# Helical Minibinder Mutants Against a Bacterial Outer Membrane β-Barrel Protein

The target was an outer membrane protein beta-barrel domain-containing protein from Bacteria, and the sequence shown may be one domain of it. Proteins of this family sit in the outer membrane as closed barrels of β-strands.

Target sequence: MMKKILFIAIVSLFSLKSFAGDGDKFFNLSGGWQWKNTVGVMAAMEFENKYHSAWEMYLNLSTTYAECPDHHRVDSKSFWDYKVFGFGAAYKPVITRGKNSTLRWRVGADLGANRGGFQANVNLGLEYNYAFRSGIQFFVLQRNDFIFWSRDHFRNGLFVGFKLPINN

The site lay mostly on strands, where F27, A43, A44, M45, M57, L59, F85 and F87 of the target formed a largely nonpolar surface. Loop residues bordered it, among them W80, K83 and R115, the last two positively charged.

The binder was a 79-residue minibinder with three helices.

Starting design: SEEKEEIREALREILKIAREKAKKAKSLKEKLSVLGDALVGLFVVFLAAAQEGDPSFLFDLLEEVENNEDFKEIIELLA

The two are predicted to dock like this:
């Protein structure tokens, strides 16, 4: 059976060759807010196929601020104490396309953690994309998260960001 | 543990190789492609780390990336 260090070495070589594919690749950055009191950032590698559906591998960092009506502002120390780090993947099939726009479903899953425990997340959503002439895309993602192994089981909100083309 | 140290070594190696490639990159697009490749590699490192069953270890790795000199150099090259 392959040792973990050998496995990691093989994956490191794979990651440095890029995922082989004939479709477009994007580096995505986004930030968002989810009701009631969660903010997050997401970084992703996206692979668009010839049918304009996409796969995504992503990292997510989110934090929850106080729900008390008197404490809507975020203190920087408290803010980082409630952070959750996650990593996962999503499939984003195309719904419809216009001249410079694309609308996709999103079905994603990730494993997240804070220092107290793991949580799992299944997310569904709609992603609107507008492509500029440069190939950069602006996107808005309406995201609905179903969370397991946590006190909060559902969050919904919006992420806004950009997709930067990284292939030729 | 020995397994955790192997995972840390893999993380450091991914970031070192990414920094070396990012220095050779001639355009922002090429530098972002290196960062994307590094993200994929780190994804697998985080998966291996999750198999250790210790959520604090995942956060330790995130903090190690934040403080890693090779990672900081990659970010500076993008600026």
């Amino acid at each position: 059976m392959m040792k973990k260090i050998l496995f990691i070495a093989i994956v490191s070589l794979f990651s440095l060759k890029s995922f082989a594919g004939d479709g477009d690749k994007f580096f995505n950055l986004s930030g968002g807010w989810q009701w009631k009191n969660t903010v997050g950032v997401m970084a992703a590698m996206e692979f668009e196929n010839k049918y304009h559906s996409a796969w995504e591998m992503y990292l997510n960092l989110s934090t929850t601020y106080a729900e008390c009506p008197d404490h809507h502002r975020v203190d920087s120390k408290s803010f980082w104490d409630y952070k959750v780090f996650g990593f996962g993947a999503a499939y984003k099939p195309v719904i419809t396309r216009g001249k410079n726009s694309t609308l996709r479903w999103r079905v994603g899953a990730d494993l997240g953690a804070n220092r107290g425990g793991f949580q799992a997340n299944v997310n569904l959503g709609l992603e609107y994309n507008y492509a500029f002439r440069s190939g950069i895309q602006f996107f808005v993602l309406q995201r609905n998260d179903f969370i397991f192994w946590s006190r909060d089981h559902f969050r919904n909100g919006l992420f806004v960001g950009f997709k930067l083309p990284i292939n030729n | 543990s020995e397994e955790k140290e192997e995972i840390r070594e893999a993380l450091r190696e991914i970031l070192k190789i990414a920094r070396e490639k990012a220095k050779k990159a001639k355009s922002l697009k090429e530098k972002l492609s290196v960062l994307g490749d590094a993200l994929v590699g780190l994804f697998v490192v985080f998966l291996a780390a999750a198999q250790e069953g210790d959520p604090s270890f995942l956060f330790d790795l995130l903090e190690e990336v934040e403080n890693n000199e090779d990672f900081k150099e990659i970010i500076e090259l993008l600026a």

Its helix 2 laid L35, L39, V40, F43, F46 and L47 against the nonpolar strands. On helix 3, F59 covered F85 and its neighbours, while D60 and E63 formed salt bridges with the target's R115. All structures and all effects on binding described here were computed, and none was measured. Each mutant was built on the best design so far and compared with it.

## 1. K21I/K29I/D37Y/Q51Y

K21 (helix 1) and Q51 (helix 2) had no steady contact with the target. On helix 2, K29 lay against the target's I166, and D37 hydrogen-bonded to S18. With these four mutations, recognition of the target was predicted to deteriorate, and the best design so far was kept. I29 only grazed P165, while Y37 exchanged S18 for K25 and M45. The loss of two polar side chains from the edge of the site may have contributed.

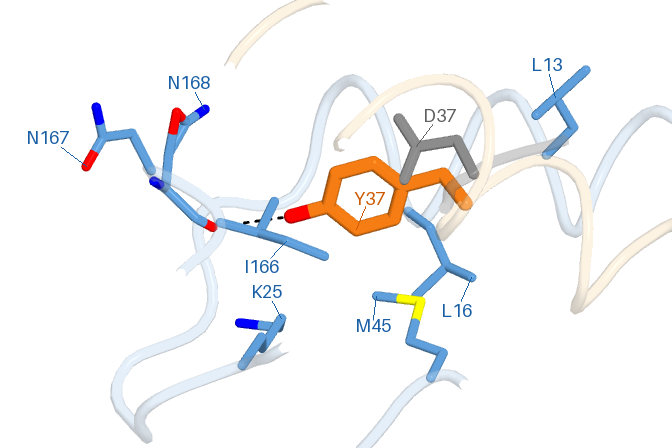
Close-up of D37Y, with the old side chain in gray, the new one in orange and target residues including K25 and M45 in blue. These views use one predicted model apiece and draw its polar contacts as dashes; the text counts only contacts that most of the models share.

## 2. E6R/I14L/V45I/Q51F

E6, on helix 1, rested against the target's I5. I14, V45 and Q51 made no steady contact. The predicted outcome for engagement of the target was essentially no change, so the mutations were not carried forward. R6 moved to M2, L14 reached L13, I45 touched A9 lightly, and F51 remained without a partner. These small exchanges probably lay too far from the main contacts to matter much.

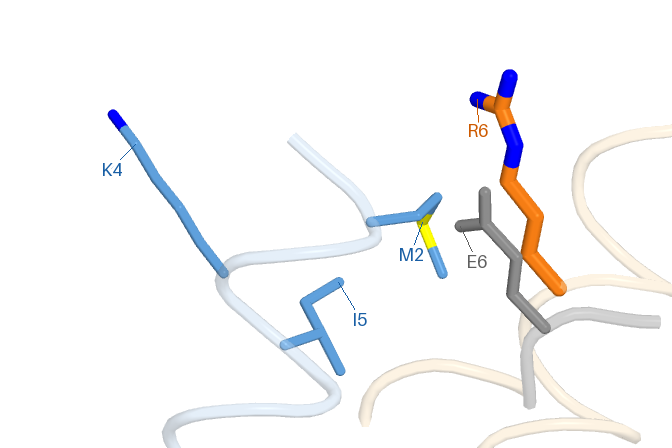
Close-up of E6R, with the target's M2, K4 and I5.

## 3. E6M/E63D

E6 again started against I5, and E63, on helix 3, held a salt bridge with R115. When both mutations were applied, contact with the target was expected to weaken, and the mutant was set aside. Yet D63 kept the salt bridge, and M6 moved to K4. E2 gained M1, I14 gained V11, and the K21 side chain hydrogen-bonded to the backbone of S15. The contacts did not explain the loss.

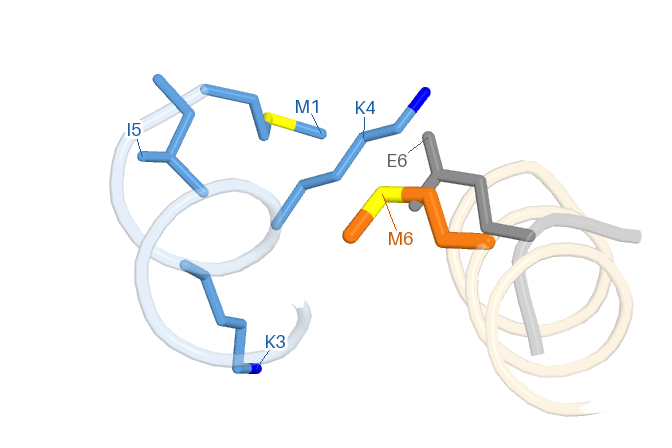
Close-up of E6M, with the target's M1, K3, K4 and I5.

## 4. L35V/D37E/L58N/L62I

L35 touched F27, D37 hydrogen-bonded to S18, L58 lay between F87 and F118, and L62 met F85. Recognition of the target was predicted to deteriorate badly with the four changes together, and the best design so far stood. V35 and I62 kept their partners, and E37 formed a salt bridge with K17. N58, however, made only faint contact with F87, A113 and F118. A polar amide among nonpolar neighbours is a plausible contributor.

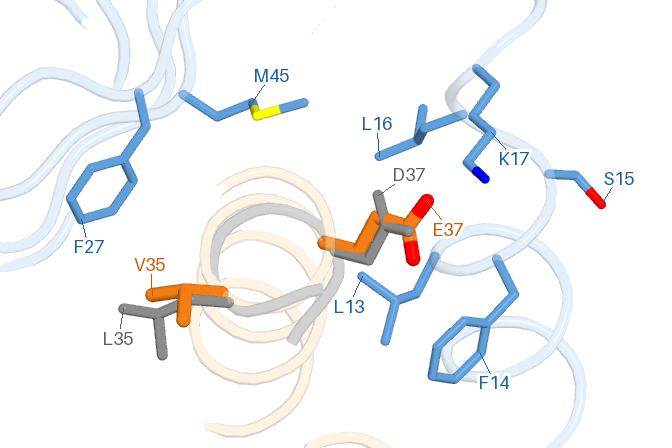
Close-up of D37E and L35V, with target residues including K17 and F27.

## 5. E6F/A48D/S56E/F59E

E6 touched I5, and A48 had no steady contact. On helix 3, the backbone of S56 hydrogen-bonded to R115, and F59 covered K83, F85, A113, N114 and R115. The predicted outcome for engagement was a large loss, and nothing was carried forward. The model no longer gave a reliable placement, so no new contacts could be read. Replacing the aromatic F59 with a charged side chain probably removed nonpolar contact, though the other mutations may have shared in the loss.

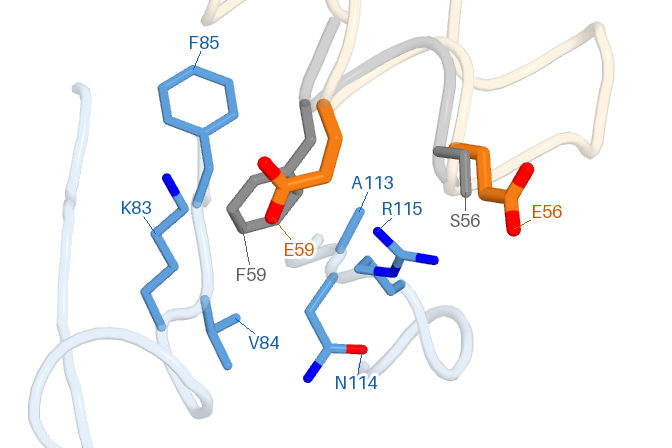
Close-up of F59E and S56E, with target residues including K83, F85 and R115.

## 6. E3R/L39P/F43W/F59Y

E3 had no steady contact. L39 sat on A43, A44 and L59, F43 on M57, F87 and G88, and F59 on the patch around F85. With all four mutations applied, contact with the target was expected to weaken severely, and the best design so far was unchanged. Again, the binder could not be placed with confidence. Proline disrupts helices, so L39P may have disturbed helix 2 itself, but the separate effects of F43W and F59Y remained unknown.

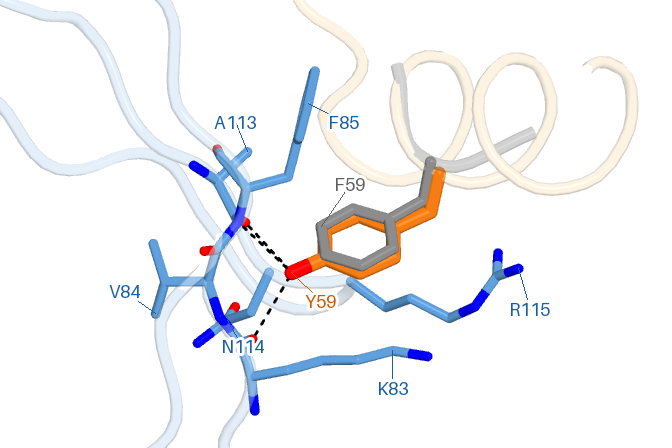
Close-up of F59Y, with target residues including F85, A113 and R115.

## 7. E6R/A10F/L39F/D60H

E6 touched I5, A10 nothing steadily, L39 the patch of A43, A44 and L59, and D60 formed a salt bridge with R115. Recognition of the target was predicted to deteriorate, and the mutant was not adopted. F39 spread over F27, A43, A44, M45, M57, Y58 and L59, but the binder shifted, and V40 lost M57. R6, F10 and H60 had no steady partners. The lost salt bridge may have outweighed the wider aromatic contact.

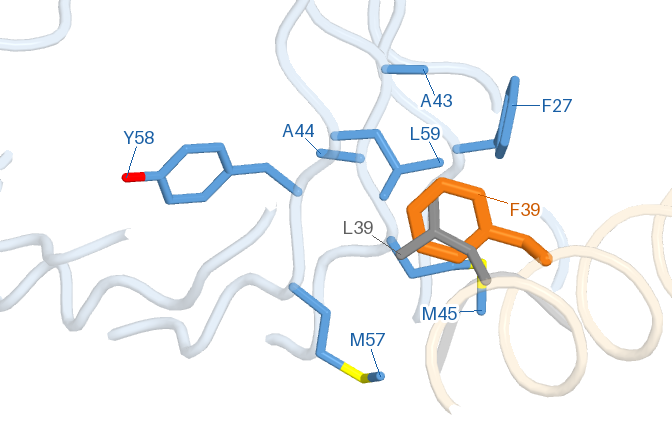
Close-up of L39F, with target residues including F27, A43, M57 and L59.

## 8. K24E/L32T

K24, on helix 1, had no steady contact, while L32, on helix 2, lay against F27 and L164. The predicted outcome for engagement was a large improvement, and both mutations were carried forward in a new best design. T32 kept L164 and exchanged F27 for I166. E6 gained M2, A10 gained L6, and L39 gained F27. E24 still touched nothing steadily. The smaller, more polar threonine may have suited the border of strand and loop, but a contribution from K24E could not be excluded.

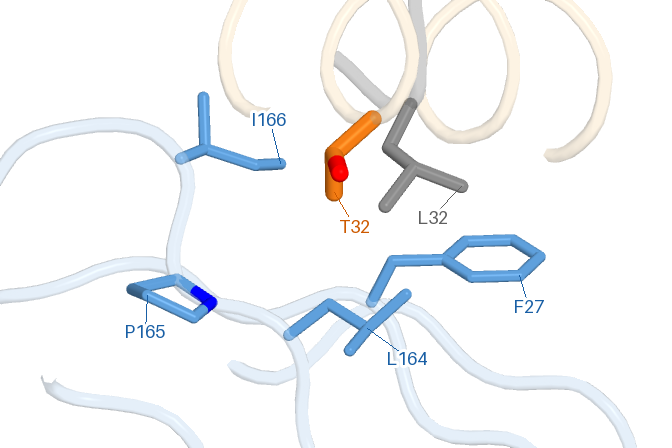
Close-up of L32T, with the target's F27, L164, P165 and I166.

## 9. L35I/G36L/V40L/S56W

In the new best design, L35 touched F27, G36 lightly met F27 and M45, V40 lay on M57, and S56 hydrogen-bonded to R115. With these mutations, contact with the target was expected to weaken greatly, so the best design so far remained. No dependable placement emerged. Leucine at G36 and tryptophan at S56 both added considerable bulk, which may have prevented a close fit.

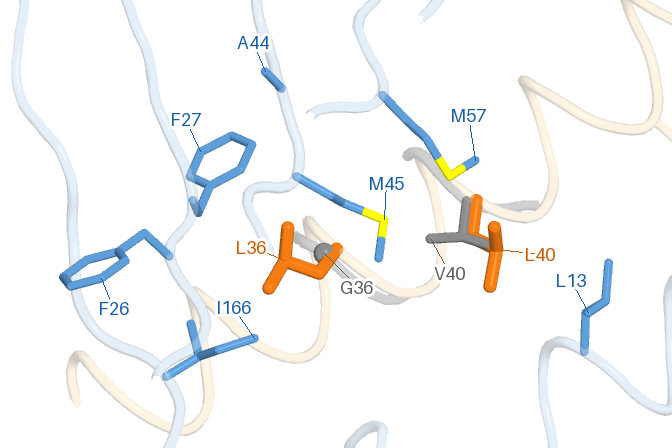
Close-up of V40L and G36L, with target residues including F27, M45 and M57.

## 10. I17V/L39I

I17, on helix 1, touched the target's F14, and L39 covered F27, A43, A44, M45 and L59. Recognition of the target was predicted to deteriorate, and neither mutation was retained. V17 kept F14 and added L13. I39 lost only M45, which V40 now reached, and L42 gained L59. With so much contact preserved, the list of contacts gave no clear reason for the loss.

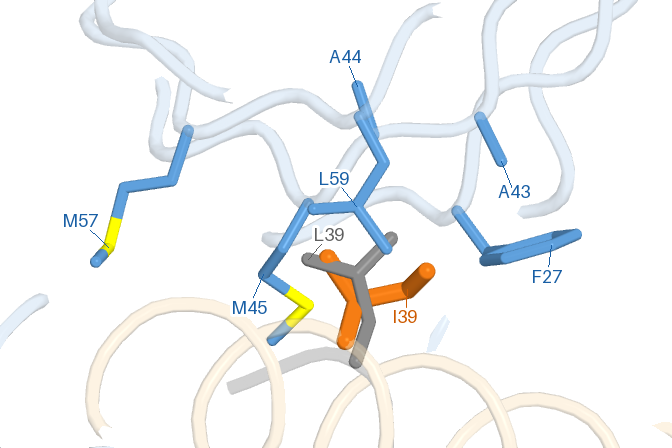
Close-up of L39I, with target residues including A43, A44, M45 and L59.

## 11. E9F/G36S/S56H/E63F

E9 had no steady contact, G36 grazed F27 and M45, S56 hydrogen-bonded to R115, and E63 formed a salt bridge with it. The predicted outcome for engagement was a large loss, and the previous best stood. S36 rested on M45 and I166, but H56 scarcely met R115, and F9 and F63 found no steady partner. E66 gained a salt bridge with K83, while E6, A10 and F59 lost M2, L6 and F85 respectively. Losing the negative charge of E63 beside R115 probably contributed.

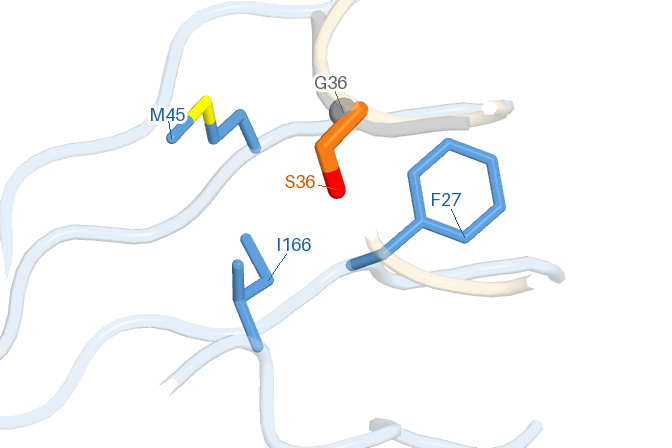
Close-up of G36S, with the target's F27, M45 and I166.

## 12. L39N/V40N

L39 covered F27, A43, A44, M45 and L59, and its neighbour V40 lay on M57. When both became asparagine, contact with the target was expected to weaken sharply, and the best design so far was kept. N39 retained F27, A44 and L59, and its side chain hydrogen-bonded to the backbone of M57. N40 moved to M45, and F46 lost L59. Polar amides were probably poor substitutes on this nonpolar surface.

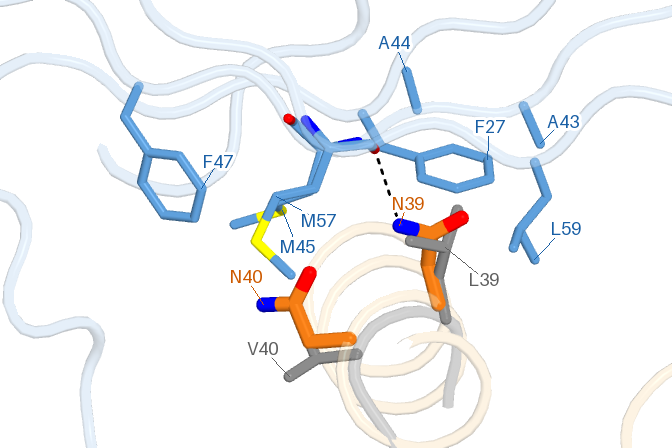
Close-up of L39N and V40N, with target residues including F27, A44, M45 and M57.

## 13. F43M/D54F

F43 sat on M57, F87 and G88, and D54, in a loop, lightly touched F118. Recognition of the target was predicted to deteriorate severely, and the mutant was discarded. The model offered no trustworthy placement. Methionine is nonpolar but lacks an aromatic ring, which may have mattered near F87, although D54F could also have been responsible.

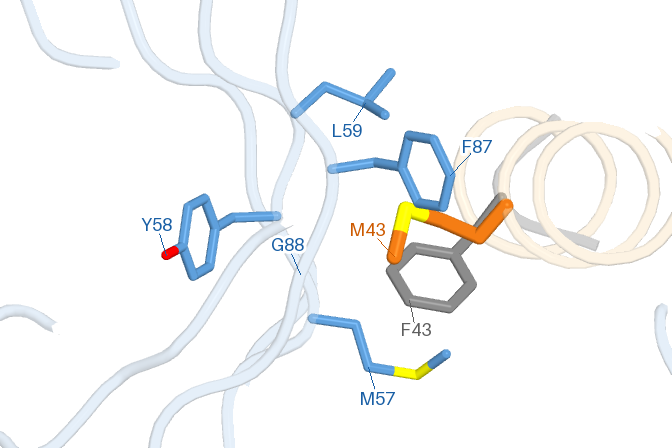
Close-up of F43M, with target residues including M57, F87 and G88.

## 14. L35D/L58M

L35 lay against F27, and L58 against F85 and F87. The predicted outcome for engagement was a loss, and the best design so far stayed in place. M58 kept both phenylalanines and added A113 and F118, and D35 still touched F27. Elsewhere, F46 lost L59, and F59 lost F85. A negative charge at D35, facing a phenylalanine, was the likelier liability, though the pair was not separated.

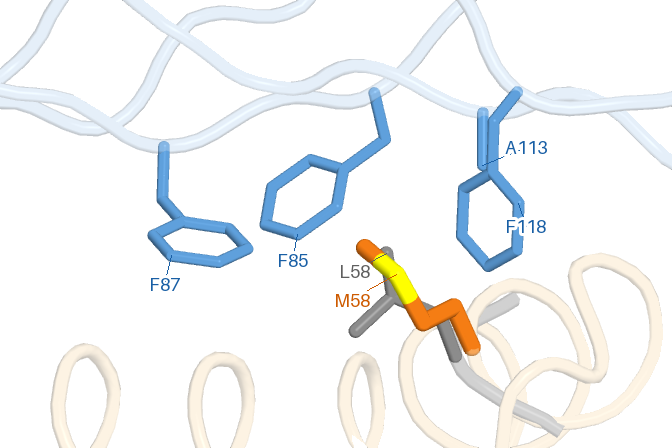
Close-up of L58M, with the target's F85, F87, A113 and F118.

## 15. E9D/L47W

E9 had no steady contact, and L47, on helix 2, rested on F87. With both mutations, contact with the target was expected to persist almost unchanged, and the best design so far was not replaced. W47 still met F87, D9 remained free, and D37 gained L13. Either nonpolar side chain seemed able to serve at position 47.

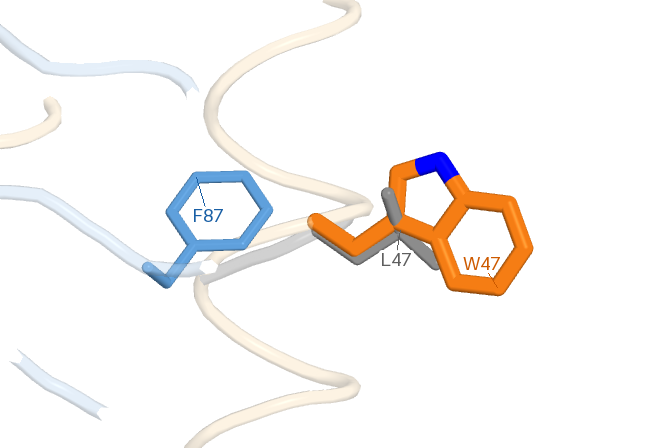
Close-up of L47W, with the target's F87.

## 16. I17L/L47V/S56D/L58I

I17 touched F14, L47 lay on F87, S56 hydrogen-bonded to R115, and L58 met F85 and F87. Recognition of the target was predicted to improve, and all four mutations were carried forward. D56 formed a salt bridge with R115, V47 kept F87, and I58 exchanged F87 for A113. L17 lost its steady contact, and F46 lost L59. The new negative charge opposite R115 offers a plausible reason, but the mutations were not tested singly.

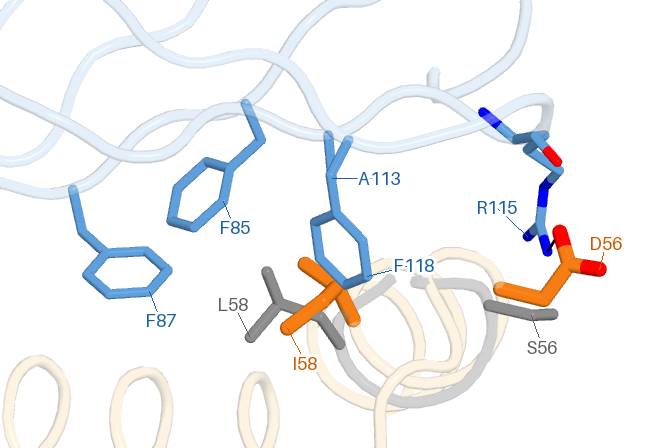
Close-up of L58I and S56D, with target residues including F85, A113 and R115.

## The final design

The last mutant was the best design overall, and its binding was predicted to be far better than that of the starting design.

Final design: SEEKEEIREALREILKLAREKAKEAKSLKEKTSVLGDALVGLFVVFVAAAQEGDPDFIFDLLEEVENNEDFKEIIELLA

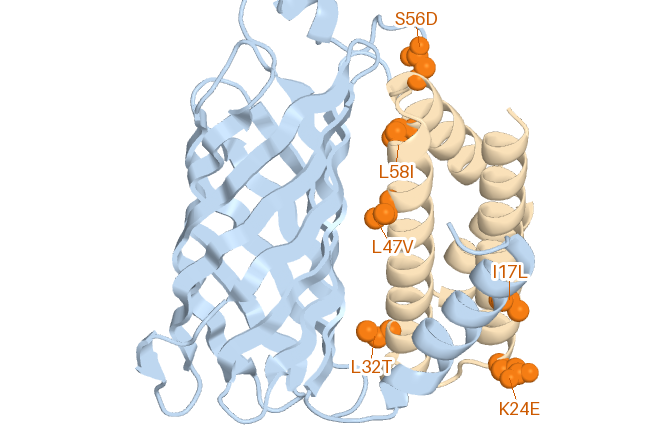
The whole final complex, with the target in pale blue, the binder in pale orange and the side chains that differ from the start as orange spheres.

## What this target wants from a binder

The predictions favored a nonpolar face on helix 2. L35, L39, V40 and F43 carried it across F27, A43, A44, M45, M57 and F87, and every mutant altered at any of them was predicted to be worse. Because other mutations always accompanied them, the cost of each remains uncertain. Polar or charged side chains and proline are best avoided here. Position 47 was more tolerant, with leucine, tryptophan and valine all keeping F87.

On helix 3, the predictions favored phenylalanine at 59, against F85 and A113, and acidic residues at 56, 60 and 63 around the target's R115. Charge alone was not enough: S56E appeared in a mutant that failed alongside F59E, and E63D in a weaker one despite its salt bridge. Position 58 suited a nonpolar side chain, with isoleucine present in the best design.

At the border, T32 accompanied the largest predicted gain, with K24E as its unseparated partner. Bulk at G36 and loss of K29 or D37 appeared only in weaker mutants, so the predictions favor leaving these positions alone.